Minibinder mutants against a viral tail assembly chaperone

The target was a viral tail assembly chaperone.

Target sequence: MAGVIDNVKAHFDSQEVKILDVPEWGDEEGPLKIYVKPLTLAESKRLYKMATNSDLEVMVNAIILKALDKDGKNLFTIADKPDFMHKADVGVISLVAADILGSIPSEDAEKF

Starting binder sequence: GDEEKEGIFEGILRTLRRQFDYWKREIERVRGDRRKFEEAIRRVERLLKQKIRNAYNFVERFLLPRNLDRVVDLYREFRRELERIRRQ

Computed backbone of the complex, before any changes:
Amino acid sequence: MAGVIDNVKAHFDSQEVKILDVPEWGDEEGPLKIYVKPLTLAESKRLYKMATNSDLEVMVNAIILKALDKDGKNLFTIADKPDFMHKADVGVISLVAADILGSIPSEDAEKF
Amino acid sequence: GDEEKEGIFEGILRTLRRQFDYWKREIERVRGDRRKFEEAIRRVERLLKQKIRNAYNFVERFLLPRNLDRVVDLYREFRRELERIRRQ
């Protein structure tokens, strides 16, 4: 007999994939499109554990772990981390990471 | 330190403006088709709201909360600009 946990999994699997346009990382054909699946609790835990030296490392870890191409393959690897840390625009990294991490419901949400 | 976080915040603002400029160009590309124009504006309104909420949450969580009002102000500036574009 199936348990209620199957309903939890079905809800998670039903969520839409986000598509992010990143003009700064694009080319002549247009902005880079980054595909992002919903964040799991395990991924969230891993991202924060991996950021042992700085809260800001979570940004790069989130991009490496979660940024996919249209075929669902990771766009980046751990080998790219030094380039993200030293040779990429922090504003672009921060906003891509913010979109991956998402927002928390609050009374401040009504300001928008 | 605080200086580093201010630098990141200024980068976020600059990038948000670039993202919005990109969206404005996409809207203008379809201005001649009334249905596509209205669809583009509605899409940008949705994307802007979501991106600003995510940026707001990121600033609150990782950066300096005293800058949160500046994120709200930027959102309002972008909303006013979209209204102007719609009415042209």

Nothing here was measured; every structure and every effect on binding is a computed prediction.

The first mutant was Ile8Tyr, in binder helix 1, where the isoleucine only grazed target Val90 and Ser94. It was predicted to bind about as well as the starting design, which remained the current lead. The tyrosine reached target Asp55, Leu56, Met59 and Val90, so there seemed to be room for a ring but little benefit in adding one.

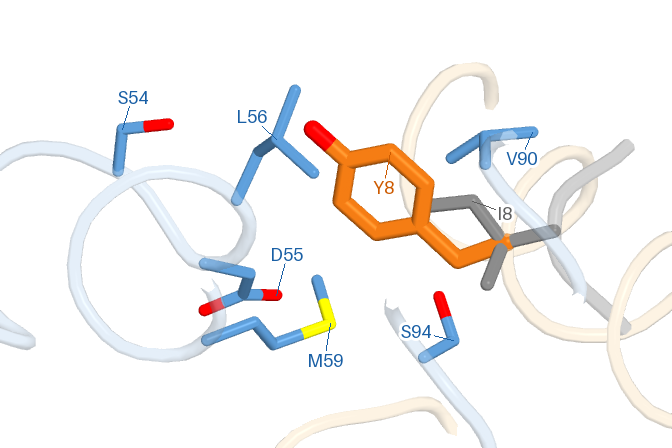
Ile8Tyr with target Asp55, Leu56, Met59 and Val90; close-ups show the old side chain in gray, the new one in orange and target residues in blue. Throughout, dashed lines are the polar contacts of just the one model drawn; some don't hold up in repeat predictions, and the text doesn't count them.

Arg66Glu reversed a charge in helix 3, at a residue with no lasting contact with the target. This sequence bound more tightly in the model and became the current lead. The glutamate made no lasting contact either, though binder Gln19 now lay against target Glu24. The contacts hardly explained the gain, which may have been indirect.

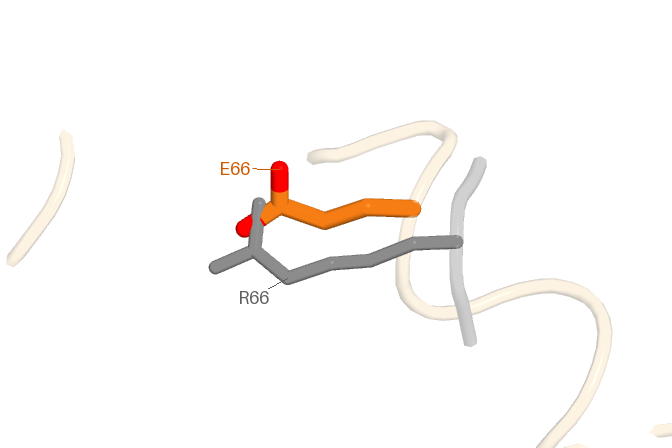
Arg66Glu, with no target residue near enough to be drawn.

The binder was next altered by Asn54Gln in helix 2. The asparagine sat against target Ala98, Asp99 and Gly102 and hydrogen-bonded to Asp99. The predicted grip was greatly loosened, and the change was discarded. Glutamine kept only a contact with Asp99, without the hydrogen bond, and binder Phe58 lost target Leu101. One extra methylene probably pushed the amide out of a closely fitting site.

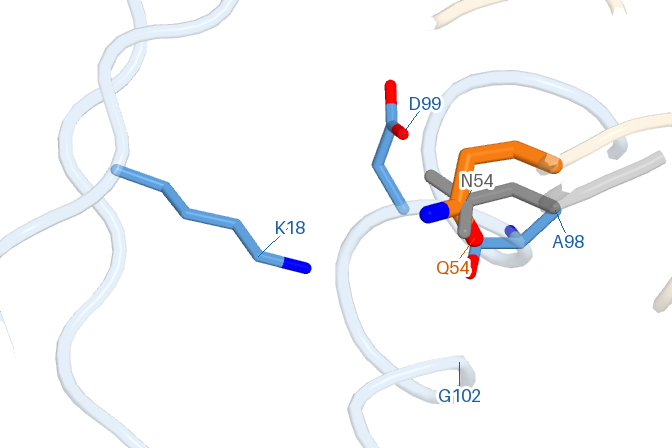
Asn54Gln with target Ala98, Asp99 and Gly102.

Glu4Asp/Thr15Met changed helix 1, where Glu4 brushed target Leu56 and Thr15 nestled against target Gly91, Val92 and Leu95. The pair was dropped, with far worse predicted binding. The binder could no longer be placed reliably on the target. Methionine may have been too long for the space beside Gly91, but neither change was tested alone.

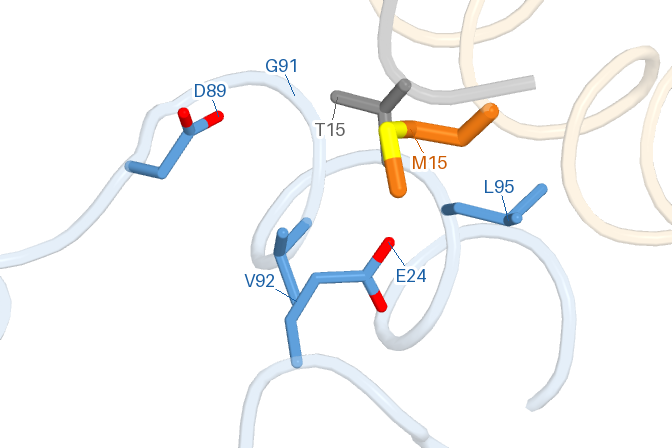
Thr15Met with target Gly91, Val92 and Leu95.

Glu4Arg/Phe58Leu replaced the same peripheral glutamate and a helix 2 ring that rested on target Met59, Ala98 and Leu101. Predicted affinity was level with the current lead, which was retained. Arg4 still only skimmed Leu56. Leu58 kept Met59 and Ala98 and exchanged Leu101 for Ser94, while binder Phe62 picked up target Asp55 and Val58 and binder Ile8 settled on target Val90. These shifts may have compensated for the smaller side chain.

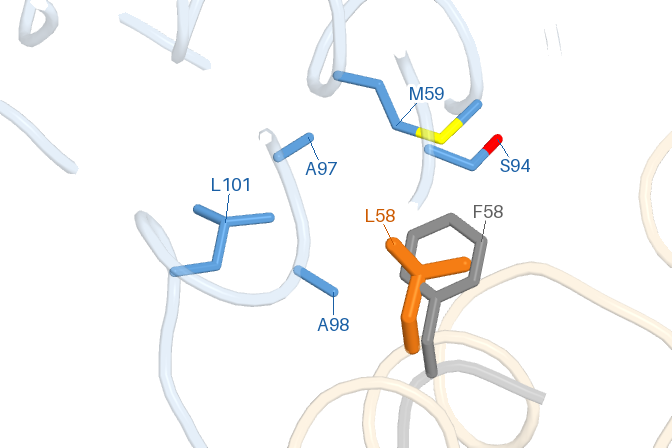
Phe58Leu with target Met59, Ser94, Ala98 and Leu101.

Tyr22Trp/Phe58Ile paired another replacement of that ring with a change in helix 1, where Tyr22 lay on target Pro23 and Pro31. In essence it left predicted binding as it was, and it was not adopted. Trp22 touched only Pro31, and binder Gln19 lost target Glu24. Ile58 held Met59 and Ala98, with binder Ile8 and Phe62 adjusting as before, which suggested that position 58 did not require an aromatic residue.

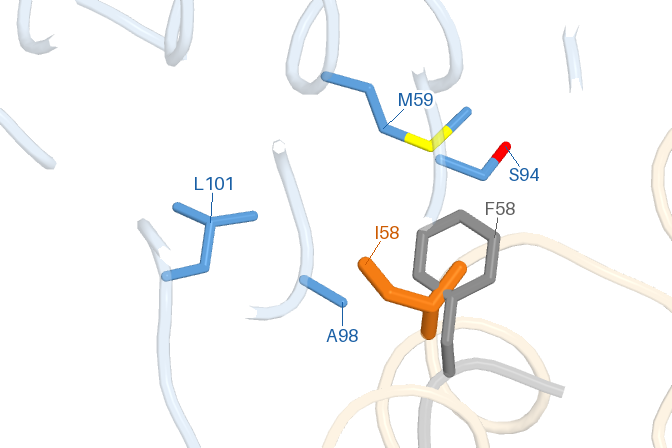
Phe58Ile with target Met59, Ala98 and Leu101.

Glu4Phe/Lys51Met again replaced the glutamate near target Leu56, along with a helix 2 lysine that formed a salt bridge to target Asp99. The mutant was expected to bind less avidly than the current lead and was set aside. Phe4 remained marginal, Met51 made no lasting contact, and binder Asn54 and Phe58 lost target Ala98 and Leu101, respectively. Removal of the salt bridge was the likelier cause, although it was not isolated.

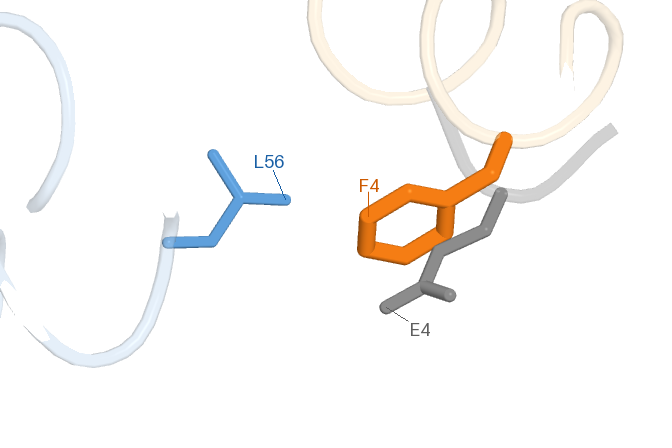
Glu4Phe with target Leu56.

Lys49Arg/Arg53Leu changed helix 2 residues that had touched target Phe112 in the starting model but had no steady partners in the current lead. The new sequence was computed to bind more tightly and took over as the current lead. Arg49 lay against Phe112 and hydrogen-bonded to its backbone, while Leu53 covered target Ala109 and Phe112. Together they probably enclosed this terminal aromatic residue better, though their shares could not be separated.

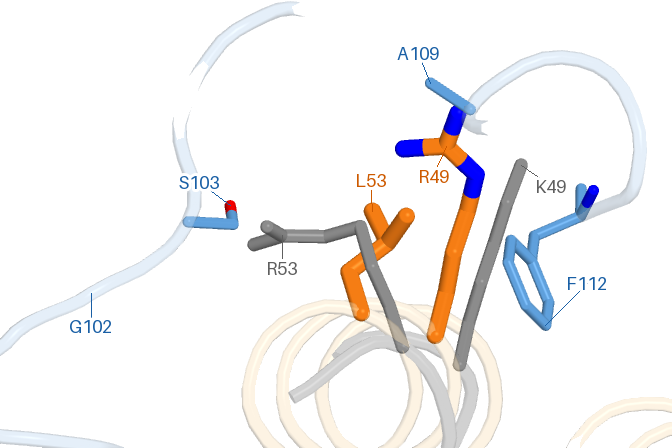
Lys49Arg/Arg53Leu with target Ala109 and Phe112.

Ile8Leu/Phe62Gly altered the isoleucine at the edge of target Val90 and Ser94, and a helix 2 ring in contact with target Tyr48, Ala51 and Leu101. The modelled grip was loosened, so neither change was kept. Leu8 reached target Leu56 and Val90, but Gly62 had no stable contact. Glycine both removes hydrophobic surface and tends to destabilize helices, making it the more plausible source of the loss.

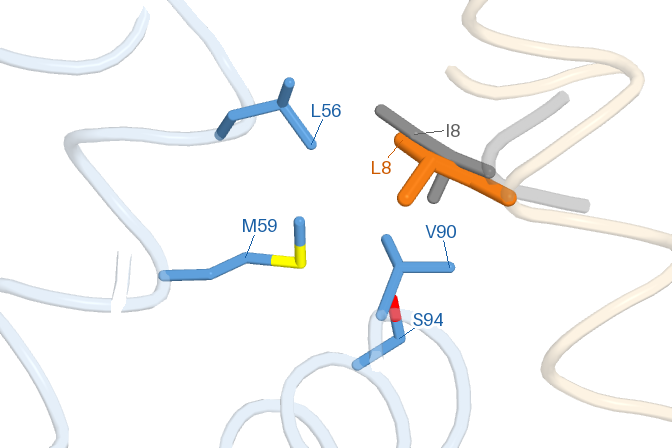
Ile8Leu with target Leu56 and Val90.

In Arg18Tyr/Leu53Val, the helix 1 arginine had formed salt bridges with target Glu24 and Asp89, and the leucine had covered target Ala109 and Phe112. The prediction was no gain and no loss, and the current lead stood. Tyr18 touched Glu24 without a salt bridge, and Val53 kept only Phe112. Binder Thr15 gained a hydrogen bond to the backbone of target Val92, while binder Trp23 lost target Pro23. The salt bridges appeared dispensable, perhaps because water competed for them.

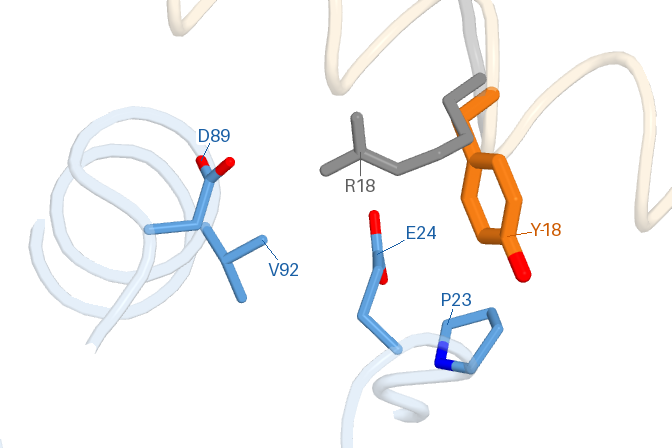
Arg18Tyr with target Glu24 and Asp89.

Asn57Val replaced a helix 2 residue lying against target Ser103. Predicted affinity was essentially unchanged, and the asparagine stayed. Valine made the same contact, while binder Leu53 also reached Ser103 and binder Ile8 met target Leu56. A polar side chain did not seem necessary here.

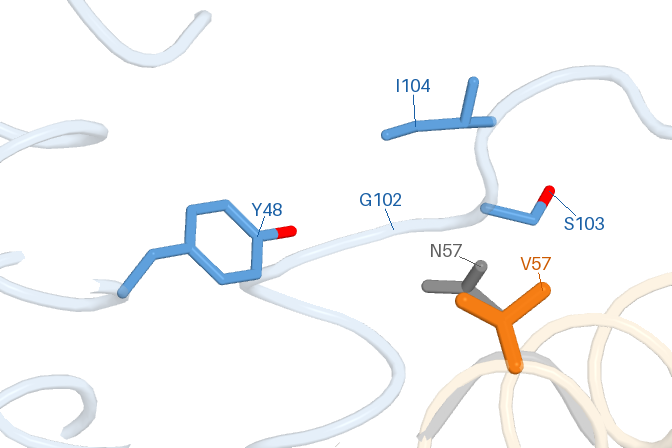
Asn57Val with target Gly102, Ser103 and Ile104.

Ile12Ser shortened a helix 1 side chain that rested on target Ser94 and Leu95. It did little to predicted binding and was not carried forward. The serine still touched Leu95 and hydrogen-bonded to Ser94, which may have offset the lost hydrophobic surface.

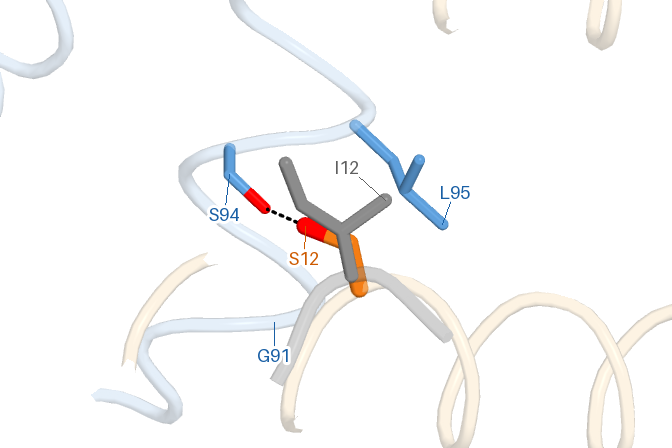
Ile12Ser with target Ser94 and Leu95.

Lys51Arg/Asn54Thr changed both partners of target Asp99. The lysine supplied the salt bridge, while the asparagine hydrogen-bonded to Asp99 and the backbone of target Ser103 and touched target Ala98 and Gly102. The mutant was predicted to bind far less avidly than the current lead and was rejected. Arg51 kept the bridge and added target Leu95. Thr54 held Ala98 and Asp99 but lost Gly102 and Ser103; binder Asn57 also lost Ser103, and binder Phe58 and Phe62 lost target Leu101. Together with Asn54Gln, this suggested that asparagine's exact reach mattered, though Arg51 could have contributed.

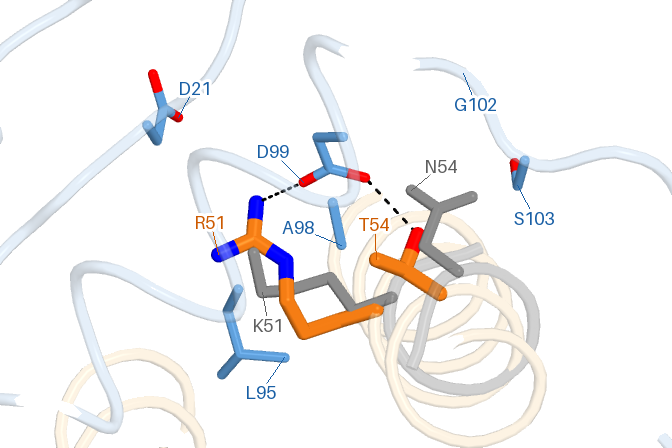
Lys51Arg/Asn54Thr with target Leu95, Ala98, Asp99, Gly102 and Ser103.

Lys5Ile/Phe62Tyr replaced a helix 1 lysine that grazed target Ser54 and the ring that met target Tyr48, Ala51 and Leu101. This sequence bound more loosely in the model and was not kept. Ile5 had no lasting contact. Tyr62 hydrogen-bonded to Tyr48 and touched target Asp55 but left Ala51 and Leu101, while binder Leu53 and Asn54 added contacts with target Ser103. As with glycine at position 62, losing the nonpolar contacts may have been the cost, although both mutants carried a second change.

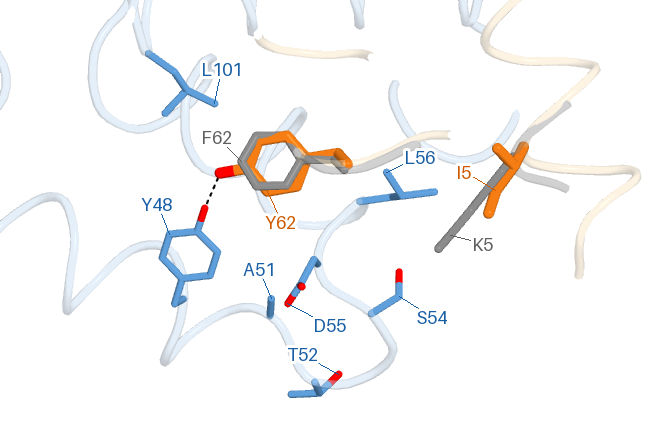
Lys5Ile/Phe62Tyr with target Tyr48, Ala51, Ser54, Asp55 and Leu101.

Trp23Ser/Tyr56Leu removed two aromatic side chains. Trp23 in helix 1 lay on target Asp21, Pro23 and Pro31; Tyr56 in helix 2 hydrogen-bonded to target Asp108 and Lys111 and leaned on Asp108 and Phe112. The predicted grip was much weakened, and the current lead was kept. Neither replacement held a contact. Binder Arg49 lost its hydrogen bond to Phe112, and binder Ile52 and Asn54 lost target Phe112 and Gly102, respectively. The tyrosine may have organized the target's tail, but the missing tryptophan could also account for the loss.

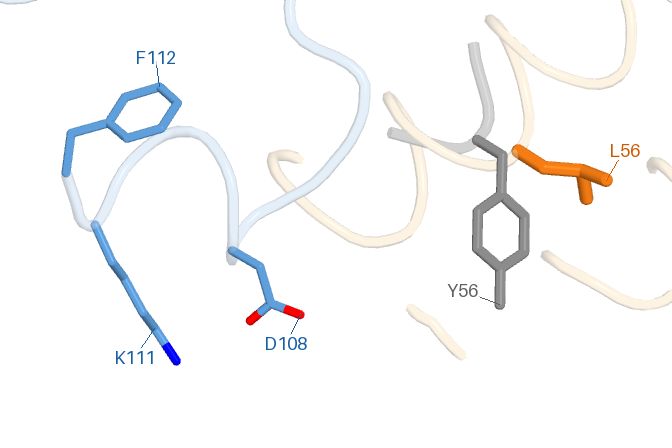
Tyr56Leu with target Asp108, Lys111 and Phe112.

Arg18Glu/Ile52His reversed the charge that paired with target Glu24 and Asp89 and replaced a helix 2 isoleucine touching target Phe112. With better predicted binding, it was kept as the current lead. His52 maintained the Phe112 contact, and Val71 in binder helix 3 joined it. Glu18 gave up the salt bridges and sat near the like charge of Glu24, so its contacts did not explain the gain. A better fit around Phe112 was plausible, but neither change was made alone.

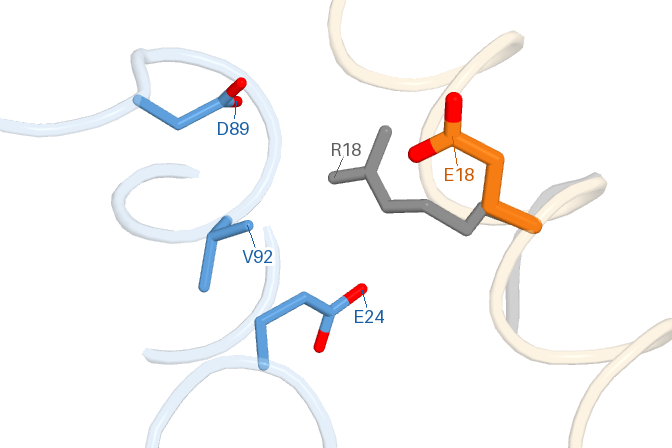
Arg18Glu with target Glu24 and Asp89.

Leu16Glu put an acid in helix 1 where the leucine met target Leu95. The result was a large loss of predicted affinity, and the change was discarded. Glu16 still touched Leu95, but binder Arg49 lost target Phe112 and binder Asn54 lost target Ala98, while binder Ile8 gained target Met59. A charge against a hydrophobic side chain was probably costly and may have unsettled the wider interface.

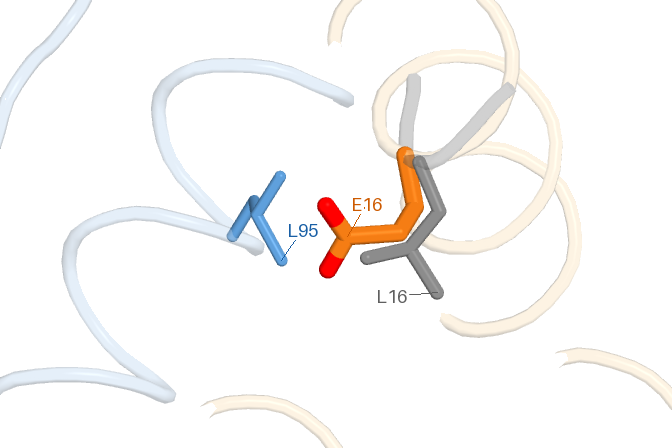
Leu16Glu with target Leu95.

The best design overall carried Arg18Glu/Lys49Arg/Ile52His/Arg53Leu/Arg66Glu. It was predicted to bind far better than the starting design, with a confidently modelled interface.

Final binder sequence: GDEEKEGIFEGILRTLREQFDYWKREIERVRGDRRKFEEAIRRVERLLRQKHLNAYNFVERFLLPENLDRVVDLYREFRRELERIRRQ

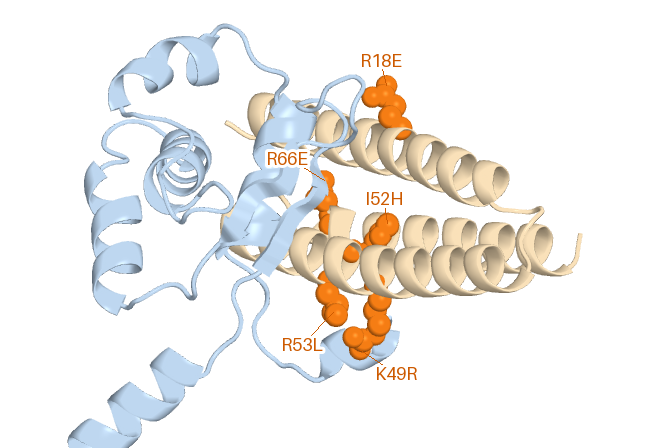
The whole final complex, with the target in pale blue, the binder in pale orange and side chains that differ from the start as orange spheres.

The predictions favored a binder that fitted closely along the target helix bearing Leu95, Ala98 and Asp99. The clearest preferences were for asparagine at binder position 54, reaching Asp99 and the Ser103 backbone, and for nonpolar leucine over glutamate at 16, facing Leu95. Paired changes also pointed to a small residue such as threonine at 15, a positive charge at 51 and phenylalanine at 62. Position 58 accepted each hydrophobic side chain tried.

They also favored enclosing target Phe112 with binder Arg49, His52, Leu53, Tyr56 and helix 3, with Tyr56 hydrogen-bonding to target Asp108 and Lys111 and binder Trp23 covering the target's Pro23 loop. Binder positions 8, 12, 18 and 57 appeared tolerant, and extra contacts alone did not ensure a predicted gain. The changes to avoid were lengthening or branching residue 54, placing an acid against target Leu95, and stripping away the Asp99 salt bridge or the rings at binder positions 23, 56 and 62, although these last were only removed alongside other changes.